# Substitutions at a nanobody's interface with Entomospira Prp

The target, ribosomal processing cysteine protease Prp from Entomospira: MITVSITNHKGFIQQLTISGHSVYKSSNESLSVVCLAVSLLSRTTTRFLQKVDKIHDIHIDDGFLQWQVRTLEYDPVVKTSLDMLLLGLQDLVSEWPNELVIQTHEE

The starting nanobody (VHH): QVQLQESGGGLVQAGGSLRLSCAASGSLTGVINEGWYRQAPGKQRELVAVIASENTGYADSVKGRFTISRDNAKNTVYLQMDSLRPEDTAVYYCNALTFGDNLRDYWGQGTQVTVSS

Co-folded model of the target and the binder:
Amino acid sequence: MITVSITNHKGFIQQLTISGHSVYKSSNESLSVVCLAVSLLSRTTTRFLQKVDKIHDIHIDDGFLQWQVRTLEYDPVVKTSLDMLLLGLQDLVSEWPNELVIQTHEE
Amino acid sequence: QVQLQESGGGLVQAGGSLRLSCAASGSLTGVINEGWYRQAPGKQRELVAVIASENTGYADSVKGRFTISRDNAKNTVYLQMDSLRPEDTAVYYCNALTFGDNLRDYWGQGTQVTVSS
């Protein structure tokens, strides 16, 4: 199961963590389609936010992605980027809830 | 504000069954997932079961013993717990995650489940 954890402070996103693996495979595949979809969505979002200098402490490893937001206050670029990511992840959760879950935590 | 209310917890012997219920006090809009978490003394809260749309997911420790379901007419999520073990002893929390304008997290107050050996 892949876990997407969003940590907030005063209602603003501060940290994204994506961890774990999906073992779901369609026929003829060496890859999980859920892992592939999550990787593409999350890495695209991460690369964009890094390019516009909105995140730091970026850690990427096999089955692990984490970063922190630079500002401690509302940022519309971060909010919009995360909302787009969440719409894609929501569709995956709806189809494969045994492979992907989204969680929040308030600091 | 919508509130979640758990019921159905209690004391049960190992091998027994319980059914937990989670009722929402109003309509939730933009539900991503609903589920059950548990927290044993001295441990972190862990996911037990999740439902999204009509699809379900389970932690490995409860697969084949626990069943999550939803009654849309009653706006209620259930956790059927069969073949209970002492290690299932925990406070069980229901949860709903919504994404309307913002991502919002709703938690019940928790219900105690105690499984005696």

The site spanned a helical stretch of the target from K79 to E95, a loop around P97 and a strand from V101 to T104, plus M1 and I6. The nanobody met it with all three CDRs and framework residues Y37 and L47. Numbering is sequential along each chain, not by an antibody scheme.

All structures and binding outcomes here were computed, with no measured affinities behind them. Each step modified the template, meaning the best design so far, and its substitutions were discarded unless noted.

## CDR2 and CDR3 at either end of the site

Step 1 made A52Y/N55L/N102L. In CDR2, A52 lay against target V93 and P97, while N55 touched P97 and hydrogen-bonded to the backbone of S94 and E95. CDR3's N102 grazed target K79. Predicted binding diminished sharply, and no reliable pose emerged. Crowding at 52 or lost hydrogen bonds at 55 could have been responsible.

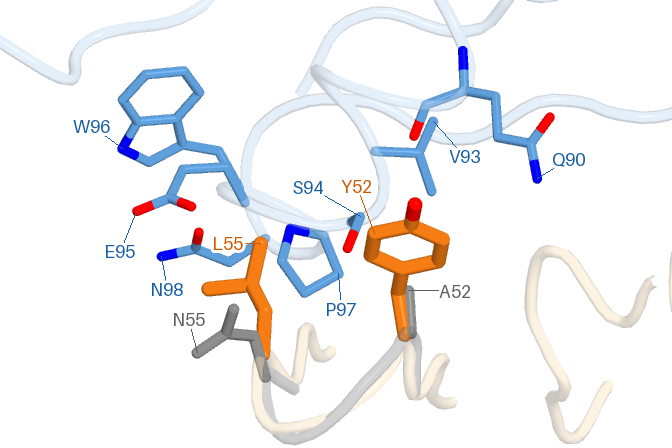
A52Y/N55L overlaid on the template's pose, with old side chains gray, new ones orange and target residues, including V93, S94, E95 and P97, blue. These views use one predicted model apiece and draw its polar contacts as dashes; some don't hold up in repeat predictions, and the text doesn't count them.

Step 2 tried Y58R/N102D/D105E. Y58 had no steady partner, N102 brushed target K79, and D105 hydrogen-bonded to target T104. The set was predicted to diminish binding. Its placement was too uncertain to reveal why.

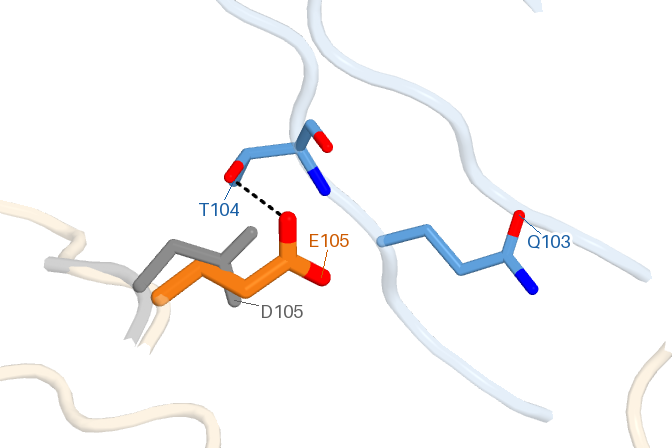
D105E beside target Q103 and T104.

Step 3, D101G, removed the side chain of a CDR3 residue whose backbone hydrogen-bonded to target K79. Predicted binding was essentially unchanged. Glycine kept that bond, suggesting that the carboxylate contributed little.

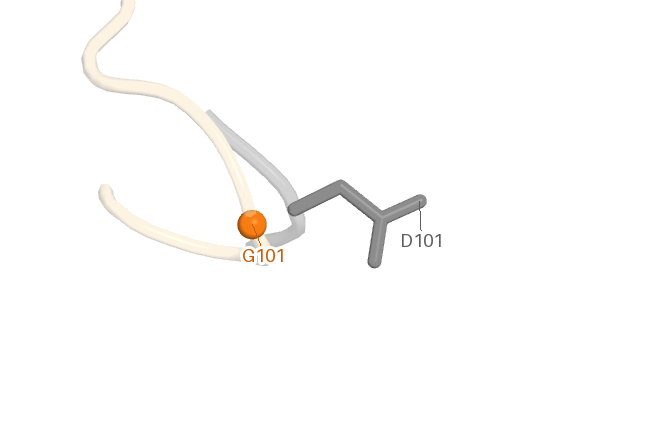
D101G, with no target residue close enough to draw.

Step 4 introduced S53Y in CDR2, where serine only skimmed target S94. This was predicted to diminish binding greatly, and the nanobody could not be placed confidently. The ring may have been hard to accommodate beside the helix.

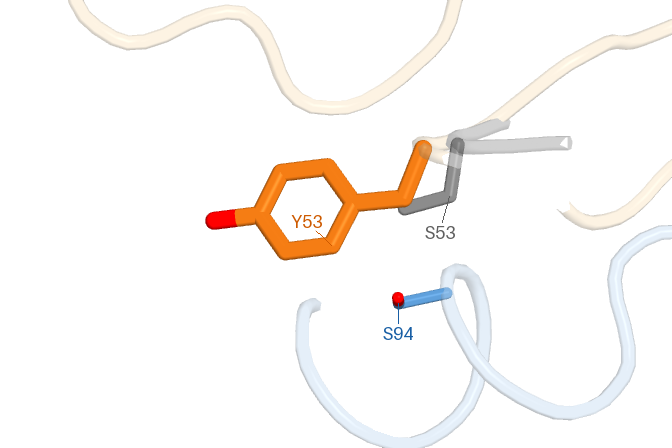
S53Y near target S94.

Step 5 combined T56F/G57N/F99H. CDR2's T56 and G57 grazed target P97 and N98, while CDR3's F99 rested on target D83, L86 and L87. Predicted binding diminished steeply, with no dependable pose. The more polar histidine might have suited those leucines poorly, but its effect was not isolated.

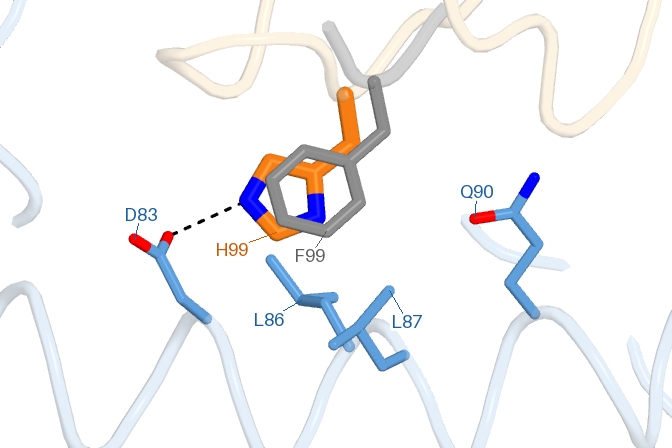
F99H with target D83, L86, L87 and Q90.

Step 6 tested T56L alone, at that same light contact with target P97 and N98. It too was predicted to diminish binding greatly and gave no trustworthy pose. Such sparse contacts did not explain the loss; threonine may have helped shape CDR2.

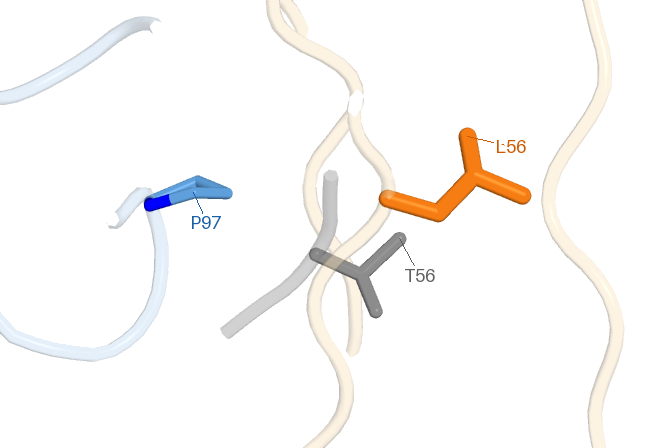
T56L next to target P97.

## CDR1 and its neighbours along the helix

Step 7 made N33G/S53G/F99L. CDR1's N33 lay on target V93, S53 skimmed target S94, and F99 covered target D83, L86 and L87. Modelled binding was much diminished, and the pose was unresolved. Added flexibility from the glycines or loss of the aromatic ring could have contributed.

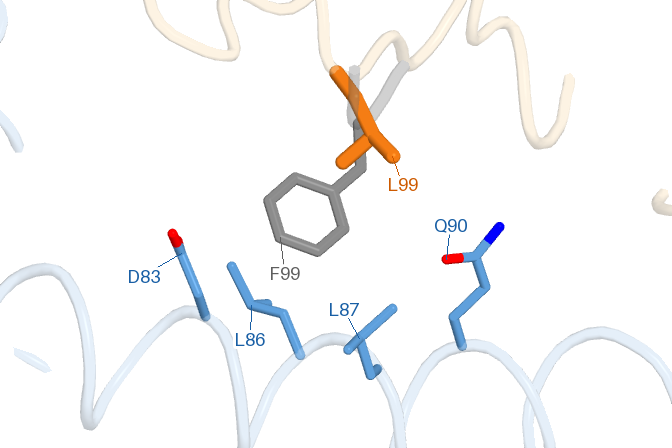
F99L overlaid on the template's pose, with target D83, L86, L87 and Q90.

Step 8 brought I32L/V50I/T56A. I32 nestled against target Q90, V93 and I102, V50 sat on target P97, and T56 brushed the same loop. These conservative substitutions were predicted to diminish binding severely. No convincing complex resulted, hinting that side-chain shape mattered at one or more of these positions.

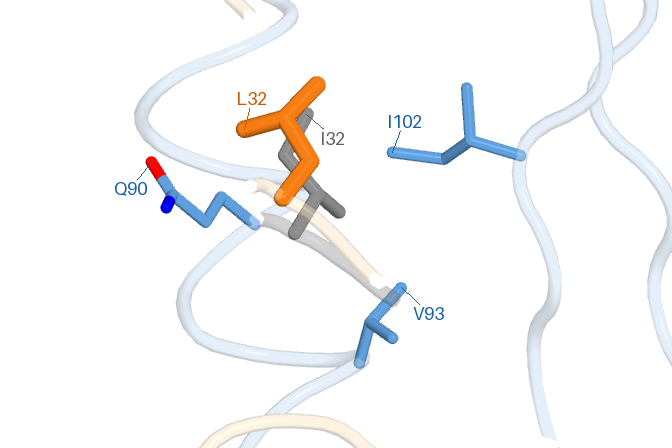
I32L among target Q90, V93 and I102.

## CDR3 beside the strand

Step 9 tried G30T/D101E/D105K. CDR1's G30 grazed target Q90, the D101 backbone bonded to target K79, and D105 bonded to target T104. Predicted binding diminished heavily. Without a credible pose, the cause remained open.

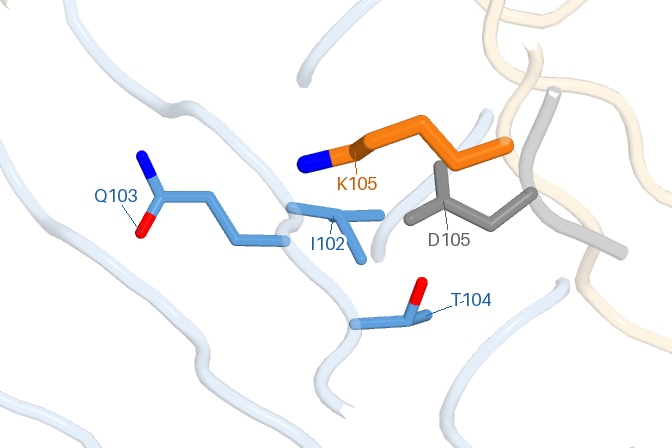
D105K alongside target I102, Q103 and T104.

Step 10 made D105S, replacing the aspartate that lay against target T104 and hydrogen-bonded to it. The substitution was predicted to boost binding, and this design became the template. Serine scarcely reached T104, so the contacts did not explain the gain. Perhaps a small neutral residue avoided the cost of partly burying a charge.

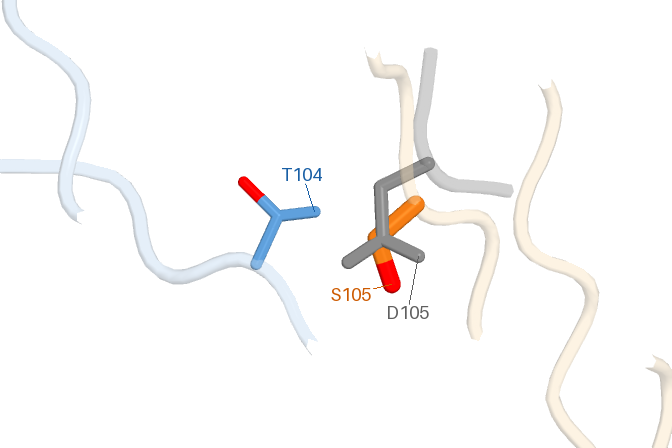
D105S beside target T104.

Step 11 applied S53G/N102G/S105E to residues that lightly touched target S94, K79 and T104, respectively. Binding was predicted to diminish sharply, and the pose was uncertain. Restoring an acid at 105 may have hurt, though the glycines could equally have loosened their loops.

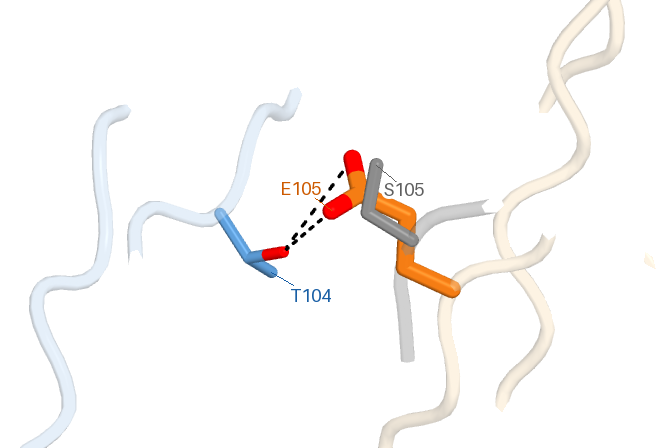
S105E beside target T104.

## CDR2 around target S94 and P97

Step 12 repeated S53Y on the template carrying S105, where S53 still skimmed target S94. Predicted binding diminished. Tyrosine made only the same glancing contact, while binder A52 lost its packing against target P97. The ring seemingly disturbed its neighbour's fit and gained nothing.

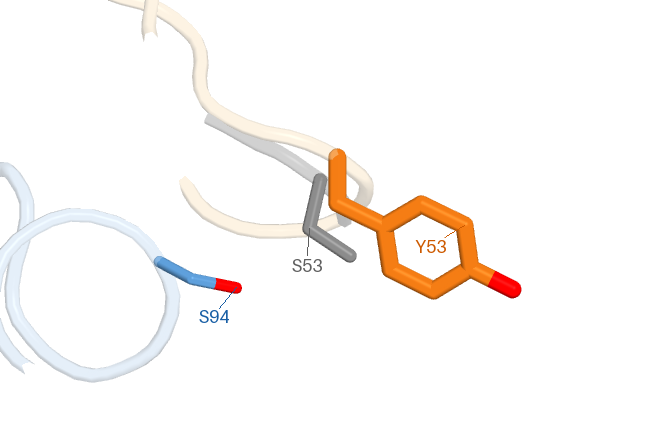
S53Y with target S94.

Step 13 enlarged CDR2 residues with A52L/T56H/G57L. A52 had fitted against target V93 and P97, and the other two had brushed P97 and N98. The combination was predicted to diminish binding greatly. No reliable pose was found, possibly because the target loop left little room for extra bulk.

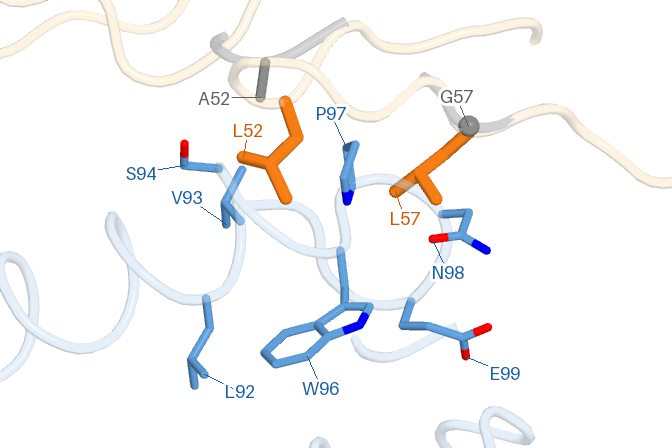
A52L/G57L overlaid on the template's pose, with target residues including V93, P97 and N98.

Step 14 combined N55E/G57S/F99L. N55 bonded to the target's S94 backbone and touched P97, G57 grazed that loop, and F99 lay on target D83, L86 and L87. Predicted binding diminished steeply, leaving the geometry unclear. Losing the amide or the ring was a plausible cause, but neither was tested separately here.

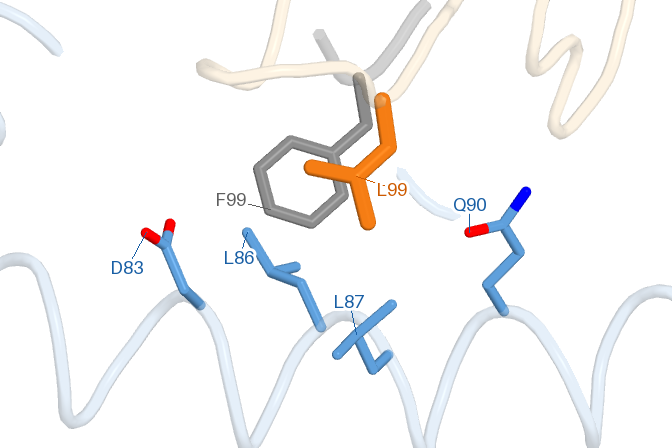
F99L facing target D83, L86, L87 and Q90.

## The CDR3 tip near target K79 and D83

Step 15 tested D101L at the backbone contact with target K79. Predicted binding held about level. Leucine preserved the hydrogen bond, and its hydrophobic side chain found no partner.

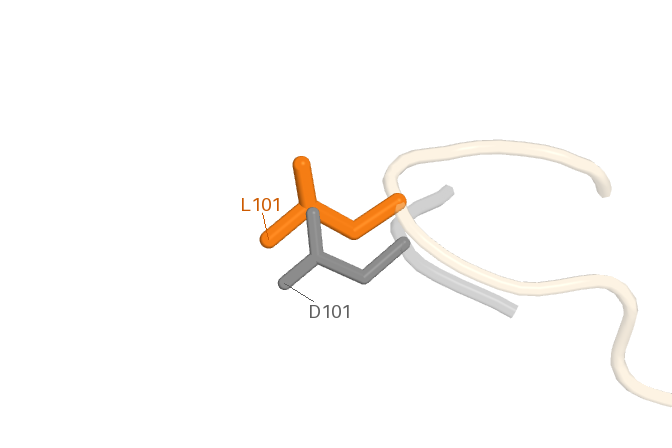
D101L, with no target residue near enough to show.

Step 16 revisited D101G, now alongside S105, with the aspartate's backbone still bonded to target K79. The binding prediction hardly moved. The bond survived again, as expected of a main-chain interaction.

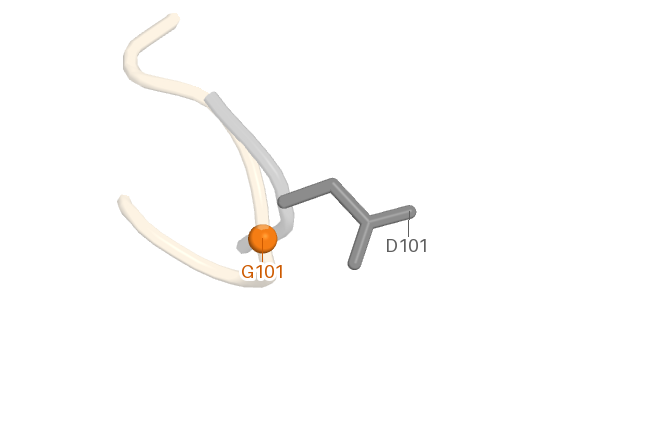
D101G, with no target residue within drawing range.

Step 17 made N33Q/F99Y/D101G. N33 had rested on target V93 and F99 on target D83, L86 and L87, while the D101 backbone bonded to target K79. Together they were predicted to boost binding greatly, and all were carried into the template.

Q33 lay against target I102 and hydrogen-bonded to its backbone. Y99 still covered target D83 and L86, no longer L87, and gained a hydrogen bond to D83. G101 kept its backbone bond. Elsewhere, binder I32 lost contact with target V93 and I102, as did binder L97 with target T104.

Glutamine's extra methylene probably let its amide reach the strand, while tyrosine's hydroxyl could pair with a carboxylate without sacrificing the ring. Since D101G alone was neutral, the gain likely came from N33Q, F99Y or both.

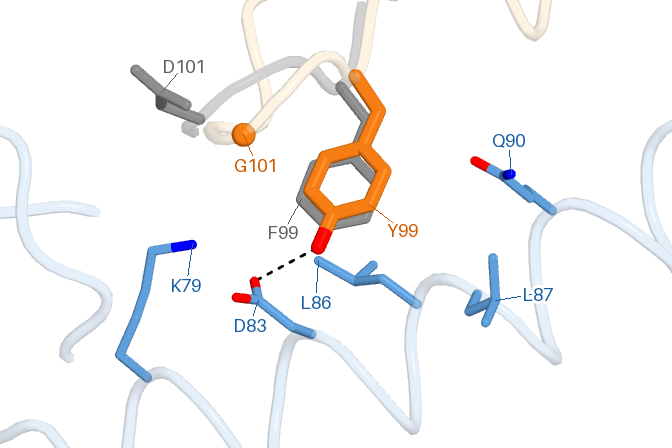
F99Y/D101G with target K79, D83, L86, L87 and Q90.

## CDR2 at the helix's C-terminal end

Step 18 introduced N55D, where asparagine bonded to the target's S94 backbone and lay against P97. Binding was predicted to diminish sharply. Aspartate kept the proline contact but lost the hydrogen bond. The likely reason was that backbone carbonyls at a helix end need a donor, which an amide supplies and a carboxylate cannot.

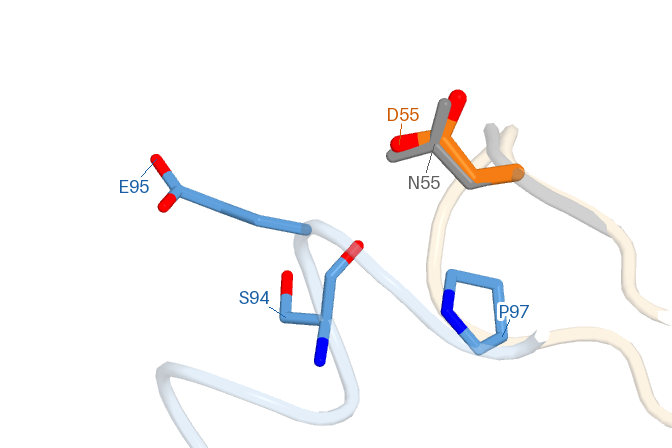
N55D near target S94, E95 and P97.

## The whole interface

The best design came from step 17 and carried N33Q/F99Y/D101G/D105S. Together these were predicted to boost binding greatly over the start, with moderate confidence in the modelled interface.

Its sequence: QVQLQESGGGLVQAGGSLRLSCAASGSLTGVIQEGWYRQAPGKQRELVAVIASENTGYADSVKGRFTISRDNAKNTVYLQMDSLRPEDTAVYYCNALTYGGNLRSYWGQGTQVTVSS

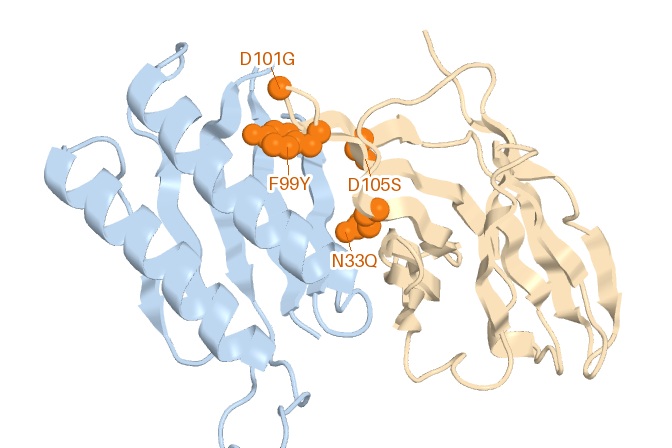
The final complex, with the target pale blue, the binder pale orange and side chains differing from the start as orange spheres.

Along the target's helical stretch, the predictions favored a hydroxyl-bearing aromatic at binder position 99, facing target D83 and L86, and an amide donor at 55 for the target's S94 backbone. Along the strand, they favored a long amide at 33 reaching target I102 and a small neutral residue at 105. The evidence supported Q33 and Y99 only jointly.

The favored design also kept compact V50 and A52 against target P97, and I32 against target Q90. Binder L47, L97 and L103 supplied hydrophobic packing and Y37 bonded to target Q103, although these four were never varied. Position 101 worked through its backbone and tolerated aspartate, glycine or leucine.

The predictions argued against aspartate at 55, tyrosine at 53 and leucine at 56. Less firmly, since the evidence came from combined substitutions, they disfavored extra bulk at 52 and 57 and leucine or histidine at 99.